The site on this SnoaL-like domain-containing protein posed a problem of mixed chemistry. Arginines and acidic residues lay among leucine, valine and tryptophan side chains, so an antibody had to cover nonpolar surface while accommodating charges of both signs.

The target sequence was: MDIRATLTELCEAFNAHDLDRIMAFFADDCVLEMPRGAEPWGTRCEGKRSVRDALATRFEGLPDVHYGSGQHFADEAANTGMSKWTLTGTTREGVKKEVRGCDFYTFRDGKVIRKDSYWKIVE

The starting antibody Fv was: VH: QVQLVQSGAEVKKPGSSVKVSCKASGYTFTSYVIHWVRQAPGQGLEWIGVIISLDDKTAYNQKFKGRATITADKSTSTAYMELSSLRSEDTAVYYCARNKYDFGEDVFYIDVWGQGTLVTVSS VL: QIQLTQSPSSLSASVGDRVTITCSASSSVLYMYWYQQKPGKAPKAWIYKTSTLQSGVPSRFSGSGSGTDYTLTISSLQPEDFATYYCQQFYRLLATFGGGTKVEIK

The two are predicted to dock like this:
Amino acid sequence: MDIRATLTELCEAFNAHDLDRIMAFFADDCVLEMPRGAEPWGTRCEGKRSVRDALATRFEGLPDVHYGSGQHFADEAANTGMSKWTLTGTTREGVKKEVRGCDFYTFRDGKVIRKDSYWKIVE
Amino acid sequence: QVQLVQSGAEVKKPGSSVKVSCKASGYTFTSYVIHWVRQAPGQGLEWIGVIISLDDKTAYNQKFKGRATITADKSTSTAYMELSSLRSEDTAVYYCARNKYDFGEDVFYIDVWGQGTLVTVSS
Amino acid sequence: QIQLTQSPSSLSASVGDRVTITCSASSSVLYMYWYQQKPGKAPKAWIYKTSTLQSGVPSRFSGSGSGTDYTLTISSLQPEDFATYYCQQFYRLLATFGGGTKVEIK
């Protein structure tokens, strides 16, 4: 598996807002850990349906969301990868958002089993 | 002050249609999502559908597919719900409700309800 | 389609009692929302994001849960808490309401 190539294609699917294409990269038992929540690990979404719902909410809340300036890193021996990017988007109220963040990915049998997300705090 | 003001009560015959209006004020109409919910006498709340005011994208409860049509008029800041082929079971109070997106928490939530419109379907 | 099952459908309790209302989802959801409705009035947003009280909601109310199982708790029931309570969830922009729990003061 070429993890860096996979992360490039996954980022393209995110920027197309193509939920079916995105979720095809994920295992049935995948986990998303969101950058915010009540726990030290944020809000944890378990399973394809929960993860899909969280991603859909982002696209519906920020219809023009884009993950730009993407850089992807891989440790093939550890089945892990990382993407860093700049999120841009406009809320439906017209408020411009910009935040730098990164995602840590764990793979099993060519599928994502964990996406662990981190954002810069913009105050 | 944010308000959703609905049209007045209606009495309809079986087989006819009804169109309920929901006029928004005190906020930018295209920045929010409008839900429609009904409540038959002595019954619970039942979701009908939703419209995104900006692009007129809609989604419906499968139960009402083919009978409910939700629209919006941006120039008057008014959402509409039309229900066709009325039956006595459609006798209910019909509510509109505003939904907004919280970017930081990545959630939608309903914050304002209309006063309700009683639709009575009787022979 | 996610279905929400509220339990009980109705209850009677005395002033000062601890009351717990449950809401079970047919599939895992991220958050649960709760509404209070008094007879003849529109529903009011009560608890959002599972545990966050809306402004003006008394601190005797709390919400908790995760996955498929959520609760609304009133620690010490007051006469003004007589109402019907509905749980609600979003799947994307699709919404589902529970059947409601009518709380009567005895």
């Amino acid at each position: 598996m070429d993890i860096r190539a996979t992360l490039t294609e996954l980022c393209e699917a995110f920027n197309a807002h193509d939920l079916d294409r995105i979720m095809a990269f994920f295992a049935d038992d995948c986990v998303l850990e969101m950058p915010r929540g009540a726990e030290p690990w944020g809000t944890r979404c378990e399973g394809k349906r929960s993860v899909r719902d969280a991603l859909a909410t982002r696209f519906e809340g920020l219809p023009d969301v884009h993950y730009g300036s993407g850089q992807h890193f891989a440790d093939e021996a550890a089945n892990t990868g990382m993407s860093k990017w700049t999120l841009t988007g406009t809320t439906r109220e017209g408020v411009k958002k910009e935040v730098r963040g990164c995602d840590f990915y764990t793979f099993r049998d060519g599928k994502v089993i964990r996406k662990d997300s981190y954002w810069k705090i913009v105050e | 002050q944010v308000q959703l003001v609905q049209s007045g009560a209606e009495v309809k015959k079986p087989g006819s249609s009804v169109k309920v209006s929901c006029k928004a004020s005190g906020y930018t109409f295209t920045s929010y999502v409008i839900h429609w919910v009904r409540q038959a006498p002595g019954q619970g709340l039942e979701w009908i559908g939703v419209i995104i005011s900006l692009d007129d994208k809609t989604a419906y409860n499968q139960k009402f597919k083919g009978r409910a049509t939700i629209t919006a008029d941006k120039s008057t800041s008014t959402a509409y719900m039309e229900l066709s082929s009325l039956r006595s079971e459609d006798t209910a109070v019909y509510y509109c409700a505003r939904n907004k997106y919280d970017f930081g928490e990545d959630v939608f939530y309903i914050d304002v309800w209309g006063q309700g419109t009683l639709v009575t379907v009787s022979s | 389609q996610i279905q929400l099952t509220q339990s009980p459908s109705s209850l009677s309790a005395s002033v000062g009692d601890r009351v717990t209302i449950t809401c079970s989802a047919s599939s895992s959801v991220l958050y649960m929302y709760w509404y209070q409705q008094k007879p003849g009035k529109a529903p009011k947003a009560w608890i959002y994001k599972t545990s966050t009280l809306q402004s003006g909601v008394p601190s005797r109310f709390s919400g908790s849960g995760s996955g498929t199982d959520y609760t609304l708790t009133i620690s010490s029931l007051q006469p003004e808490d007589f109402a019907t309570y509905y749980c609600q969830q979003f799947y994307r922009l699709l919404a589902t309401f529970g059947g409601g729990t009518k709380v009567e003061i005895k």

All structures and outcomes were computed rather than measured, with each effect inferred by comparing predicted interfaces. Numbering is sequential along each chain.

Initially, heavy CDR-H3 lay against the target helix carrying Arg58, CDR-H1 and CDR-H2 met target Arg92 and Glu93, and the light chain reached from target Thr43 to Glu60.

## Candidate 1

With heavy p.Val107Leu / light p.Tyr91His applied, predicted binding fell sharply, and the starting design remained the current lead. Heavy Val107 had grazed target Thr57, while light Tyr91 in CDR-L3 had rested against target Asp53. The variant could not be placed reliably, and neither mutation could be blamed alone.

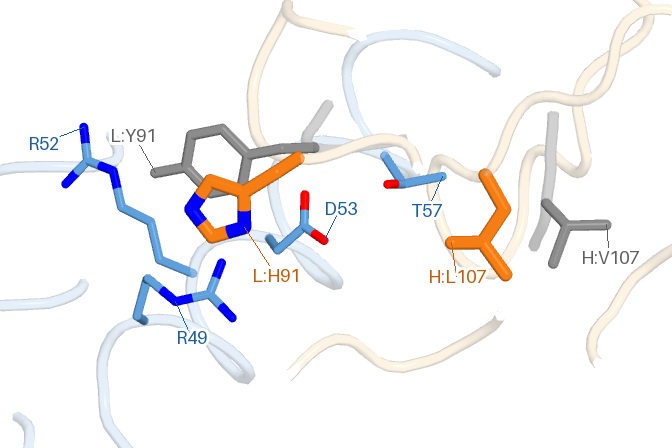
Light p.Tyr91His / heavy p.Val107Leu are overlaid on the earlier pose, with old side chains gray, new ones orange, and target Arg49, Arg52, Asp53 and Thr57 blue. Dashes in these pictures mark polar contacts in a single prediction; the text follows the consensus of the predictions, so the two can differ.

## Candidate 2

The predicted effect of light p.Tyr91Lys on binding was an improvement, and it was carried forward. Where tyrosine had packed against target Asp53, lysine only brushed it. Attraction between the amine and carboxylate may have outweighed the lost packing, although no salt bridge appeared at this stage.

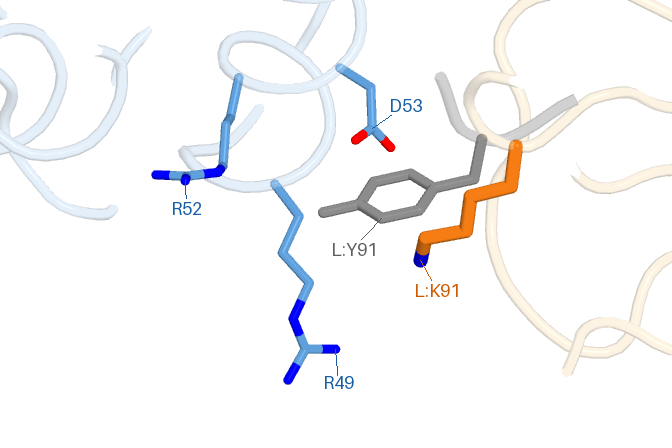
Light p.Tyr91Lys is shown with target Arg49, Arg52 and Asp53.

## Candidate 3

The heavy p.Phe103Ser / light p.Arg92Gly change badly hurt modelled binding and was dropped. Heavy Phe103 in CDR-H3 had nestled against target Leu62, Leu87, Lys97 and Trp119, its backbone hydrogen-bonded to target Arg58. Light Arg92 had touched target Ala56 and Glu60. No dependable pose emerged. Serine probably could not fill that largely nonpolar pocket, though the pairing left the cause uncertain.

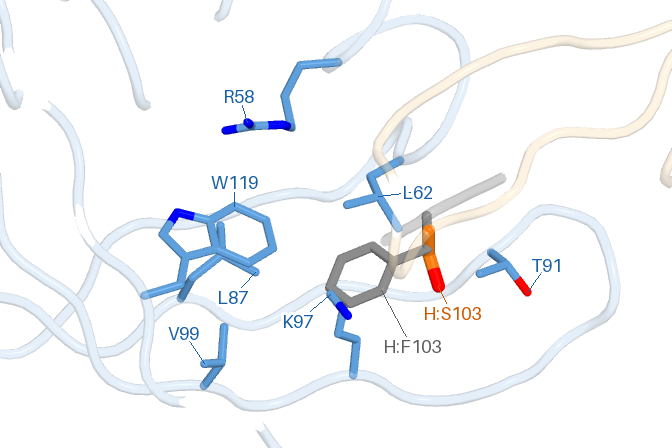
Heavy p.Phe103Ser is shown with target Arg58, Leu62, Leu87, Lys97 and Trp119.

## Candidate 4

Heavy p.Phe103Trp was flagged for a large predicted affinity loss and set aside. Tryptophan kept target Lys97 and Trp119 but lost both leucines and the backbone bond to Arg58. Heavy Tyr101 and Asp106 also lost hydrogen bonds to that arginine, suggesting that the bulkier ring displaced the loop.

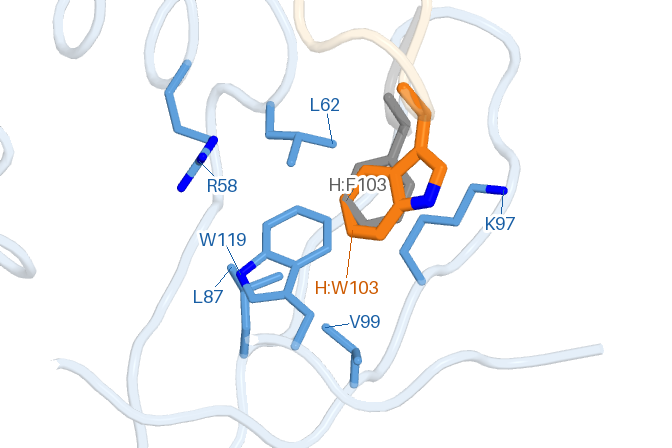
Heavy p.Phe103Trp is shown with target Arg58, Leu62, Leu87, Lys97 and Trp119.

## Candidate 5

Heavy p.Asp106Lys was computed to impair binding severely and was discarded. This CDR-H3 aspartate had formed a salt bridge with target Arg58, hydrogen-bonded to its backbone and contacted target Met34 and Thr57. Lysine gave no trustworthy placement, plausibly because it set one positive charge against another.

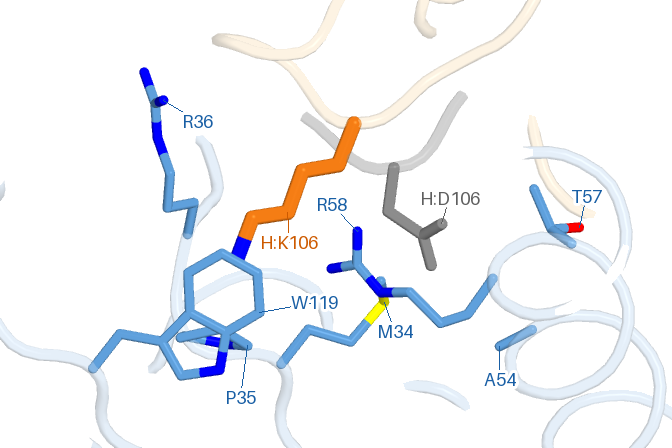
Heavy p.Asp106Lys is overlaid on the earlier pose beside target Met34, Thr57 and Arg58.

## Candidate 6

Heavy p.Gly104Asp improved predicted affinity and joined the current lead. Glycine had scarcely reached target Arg36, whereas the aspartate's backbone hydrogen-bonded to it. Heavy Phe103 gained packing on target Arg58, while heavy Asp106 lost its bond to that residue's backbone and its contact with target Thr57. Another acid in CDR-H3 probably suited these neighbouring arginines.

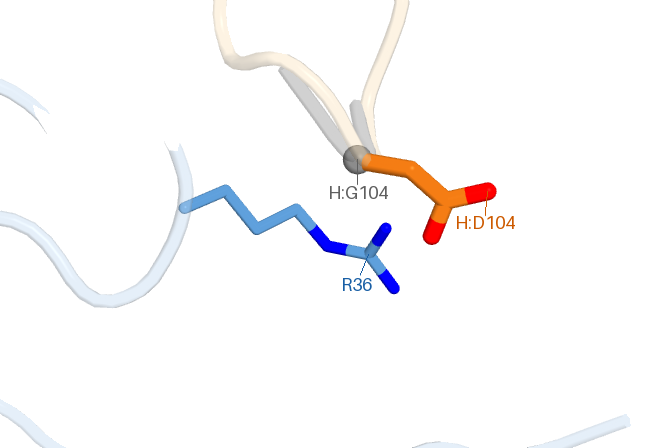
Heavy p.Gly104Asp is shown with target Arg36.

## Candidate 7

With heavy p.Asn99Asp applied, predicted binding was roughly maintained, and the current lead stood. Neither residue, at the base of CDR-H3, touched the target consistently, so the added charge presumably found no partner.

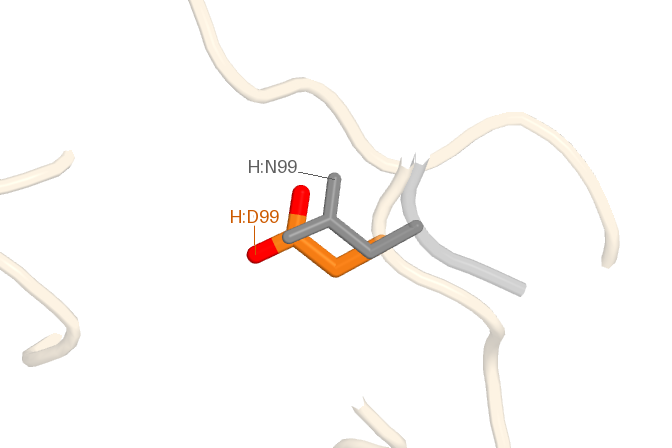
Heavy p.Asn99Asp is shown with no target residue near enough to draw.

## Candidate 8

The effect of heavy p.Phe103Ile on computed binding was a large reduction, so phenylalanine stayed. Isoleucine touched target Leu62, Thr91 and Lys97 but gave up Arg58, Leu87 and Trp119. Heavy Tyr101 also lost its hydrogen bond to target Arg58. Hydrophobicity alone seemed insufficient without the ring's reach and flat shape.

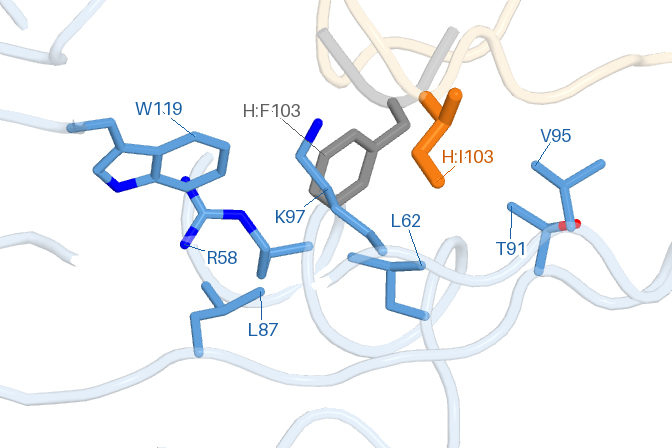
Heavy p.Phe103Ile is shown with target Leu62, Leu87, Thr91, Lys97 and Trp119.

## Candidate 9

The light p.Arg92Met change was about neutral for predicted binding and was not kept. Methionine preserved packing on target Ala56 and removed a positive charge near target Arg52. Relieving that repulsion was apparently not enough, even with some added packing elsewhere.

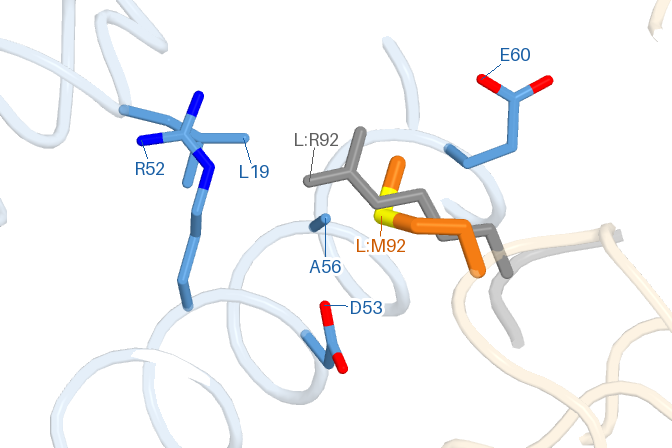
Light p.Arg92Met is shown with target Arg52, Ala56 and Glu60.

## Candidate 10

Heavy p.Asp106Tyr / light p.Ser51Ile registered a large predicted affinity loss and was rejected. The complex could not be modelled with confidence. Light Ser51 in CDR-L2 had made no lasting contact, so the likelier cause was removing heavy Asp106 and its salt bridge to target Arg58.

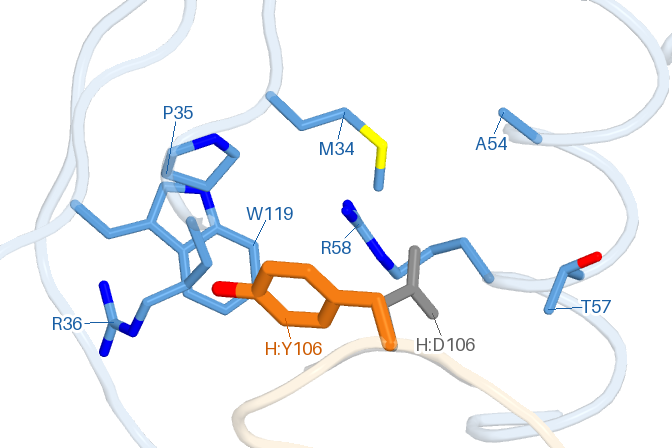
Heavy p.Asp106Tyr is shown with target Met34, Thr57 and Arg58.

## Candidate 11

Heavy p.Phe29Ser / light p.Arg92Gly was computed to improve binding and became the current lead. In CDR-H1, heavy Ser29 hydrogen-bonded to the backbone of target Glu93, where phenylalanine had made no stable contact. Light Gly92 shed the charge near target Arg52 and the packing on Ala56, merely skimming Glu60.

Heavy Asp55 gained a salt bridge to target Arg92, and heavy Phe103 reached target Val99. Meanwhile, heavy Tyr32 released target Glu93, and heavy Asp104 lost its backbone bond to target Arg36. Neither mutation could be credited alone, but glycine's acceptance here further implicated heavy p.Phe103Ser in candidate 3.

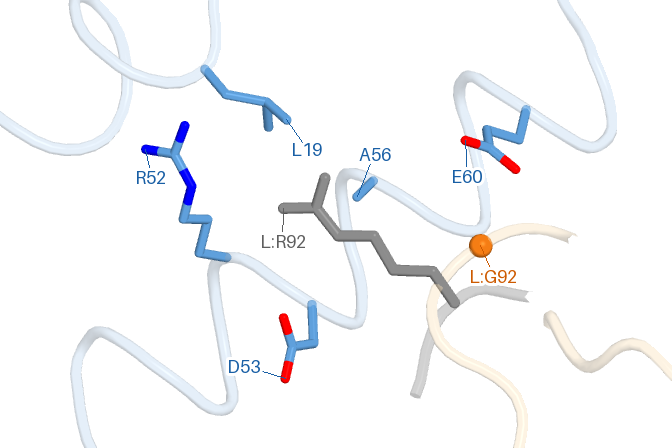
Light p.Arg92Gly is shown with target Arg52, Ala56 and Glu60.

## Candidate 12

Heavy p.Asp55Phe / heavy p.Val107Leu greatly weakened expected affinity and was dropped. Heavy position 55, in CDR-H2, exchanged its salt bridge with target Arg92 for packing on target Leu19, Ala56 and Phe59, suggesting a shifted pose. A salt bridge between heavy Asp104 and target Arg36 also disappeared. Heavy Leu107, like valine, only grazed target Thr57, but its presence in candidate 1 kept it under suspicion.

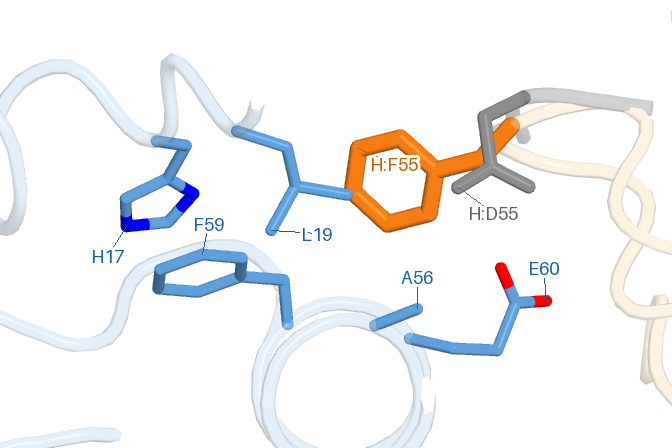
Heavy p.Asp55Phe is shown near target Leu19, Ala56 and Phe59, with the old binder overlaid on the new pose.

## Candidate 13

With heavy p.Tyr109Leu / light p.Tyr31Trp applied, predicted binding was enhanced, and both were kept. In CDR-L1, light Trp31 extended tyrosine's contact with target Thr43 to Cys45. Light Leu30 and Lys49 gained packing nearby, though heavy Asp55 lost its salt bridge. The broader ring plausibly covered the strand better. Heavy position 109 had no persistent contact before or after, but an indirect contribution remained possible.

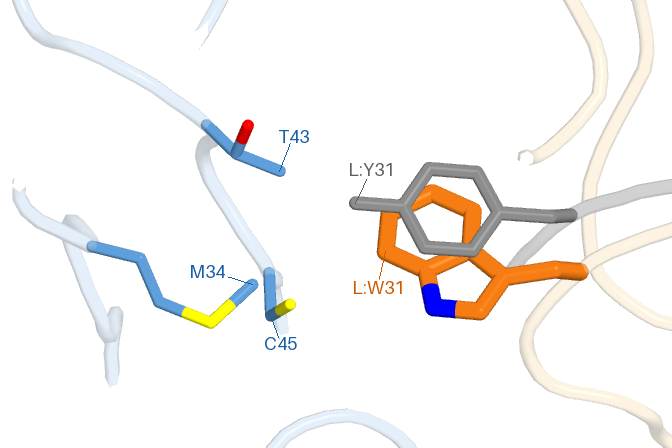
Light p.Tyr31Trp is shown with target Met34, Thr43 and Cys45.

## Candidate 14

The effect of heavy p.Tyr101His / light p.Leu30Tyr on modelled binding was a steep reduction, leaving the current lead unchanged. Heavy His101 retained target Gly61 but lost Leu62, Thr91 and the hydrogen bond to Arg58. Light Tyr30 traded target Ser50 for Cys45. Heavy Phe103 also lost its bond to target Arg58, and heavy Asp104 its salt bridge to target Arg36. Histidine may have been too short to brace the loop, although the mutations were not tested separately.

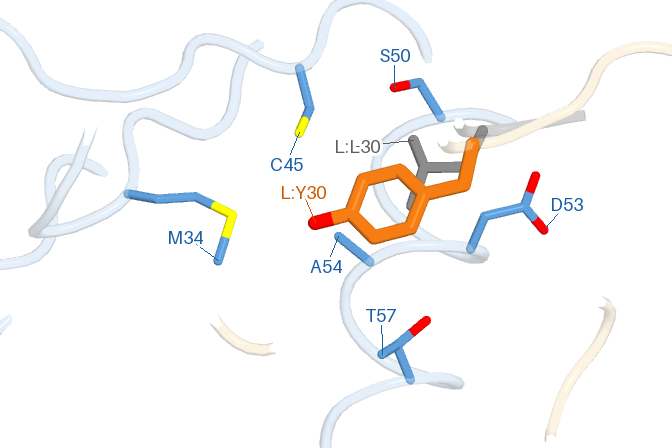
Light p.Leu30Tyr is shown with target Cys45, Ser50, Asp53 and Ala54.

## The resulting design

Candidate 13 was the best overall, with far better predicted binding than the start. It carried heavy p.Phe29Ser / p.Gly104Asp / p.Tyr109Leu and light p.Tyr31Trp / p.Tyr91Lys / p.Arg92Gly.

Its sequence was: VH: QVQLVQSGAEVKKPGSSVKVSCKASGYTSTSYVIHWVRQAPGQGLEWIGVIISLDDKTAYNQKFKGRATITADKSTSTAYMELSSLRSEDTAVYYCARNKYDFDEDVFLIDVWGQGTLVTVSS VL: QIQLTQSPSSLSASVGDRVTITCSASSSVLWMYWYQQKPGKAPKAWIYKTSTLQSGVPSRFSGSGSGTDYTLTISSLQPEDFATYYCQQFKGLLATFGGGTKVEIK

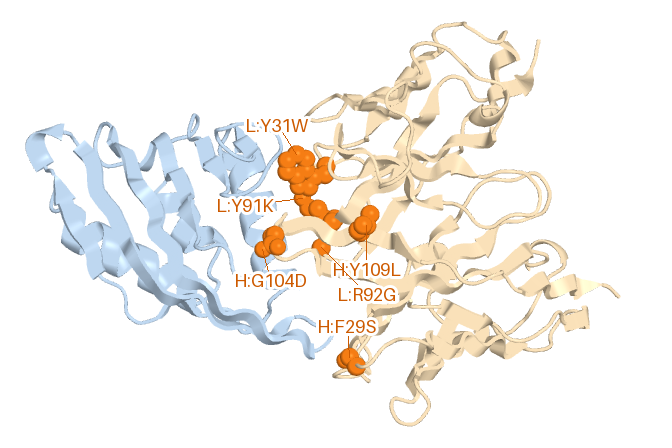
The whole final complex is shown with the target pale blue, the binder pale orange and the changed side chains as orange spheres.

The predictions favored an interface built on heavy CDR-H3: Phe103 in the nonpolar pocket, Tyr101 and Asp106 holding target Arg58, and Asp104 facing target Arg36. On the light chain they favored Lys91, which ultimately formed a salt bridge with target Asp53. Support for a broad aromatic at light 31, glycine at light 92 and a small polar residue at heavy 29 came only from paired mutations. They disfavored replacing heavy Phe103 with a larger ring or a smaller side chain, reversing or removing the charge at heavy 106 and, less certainly, shortening heavy Tyr101 or enlarging heavy Val107.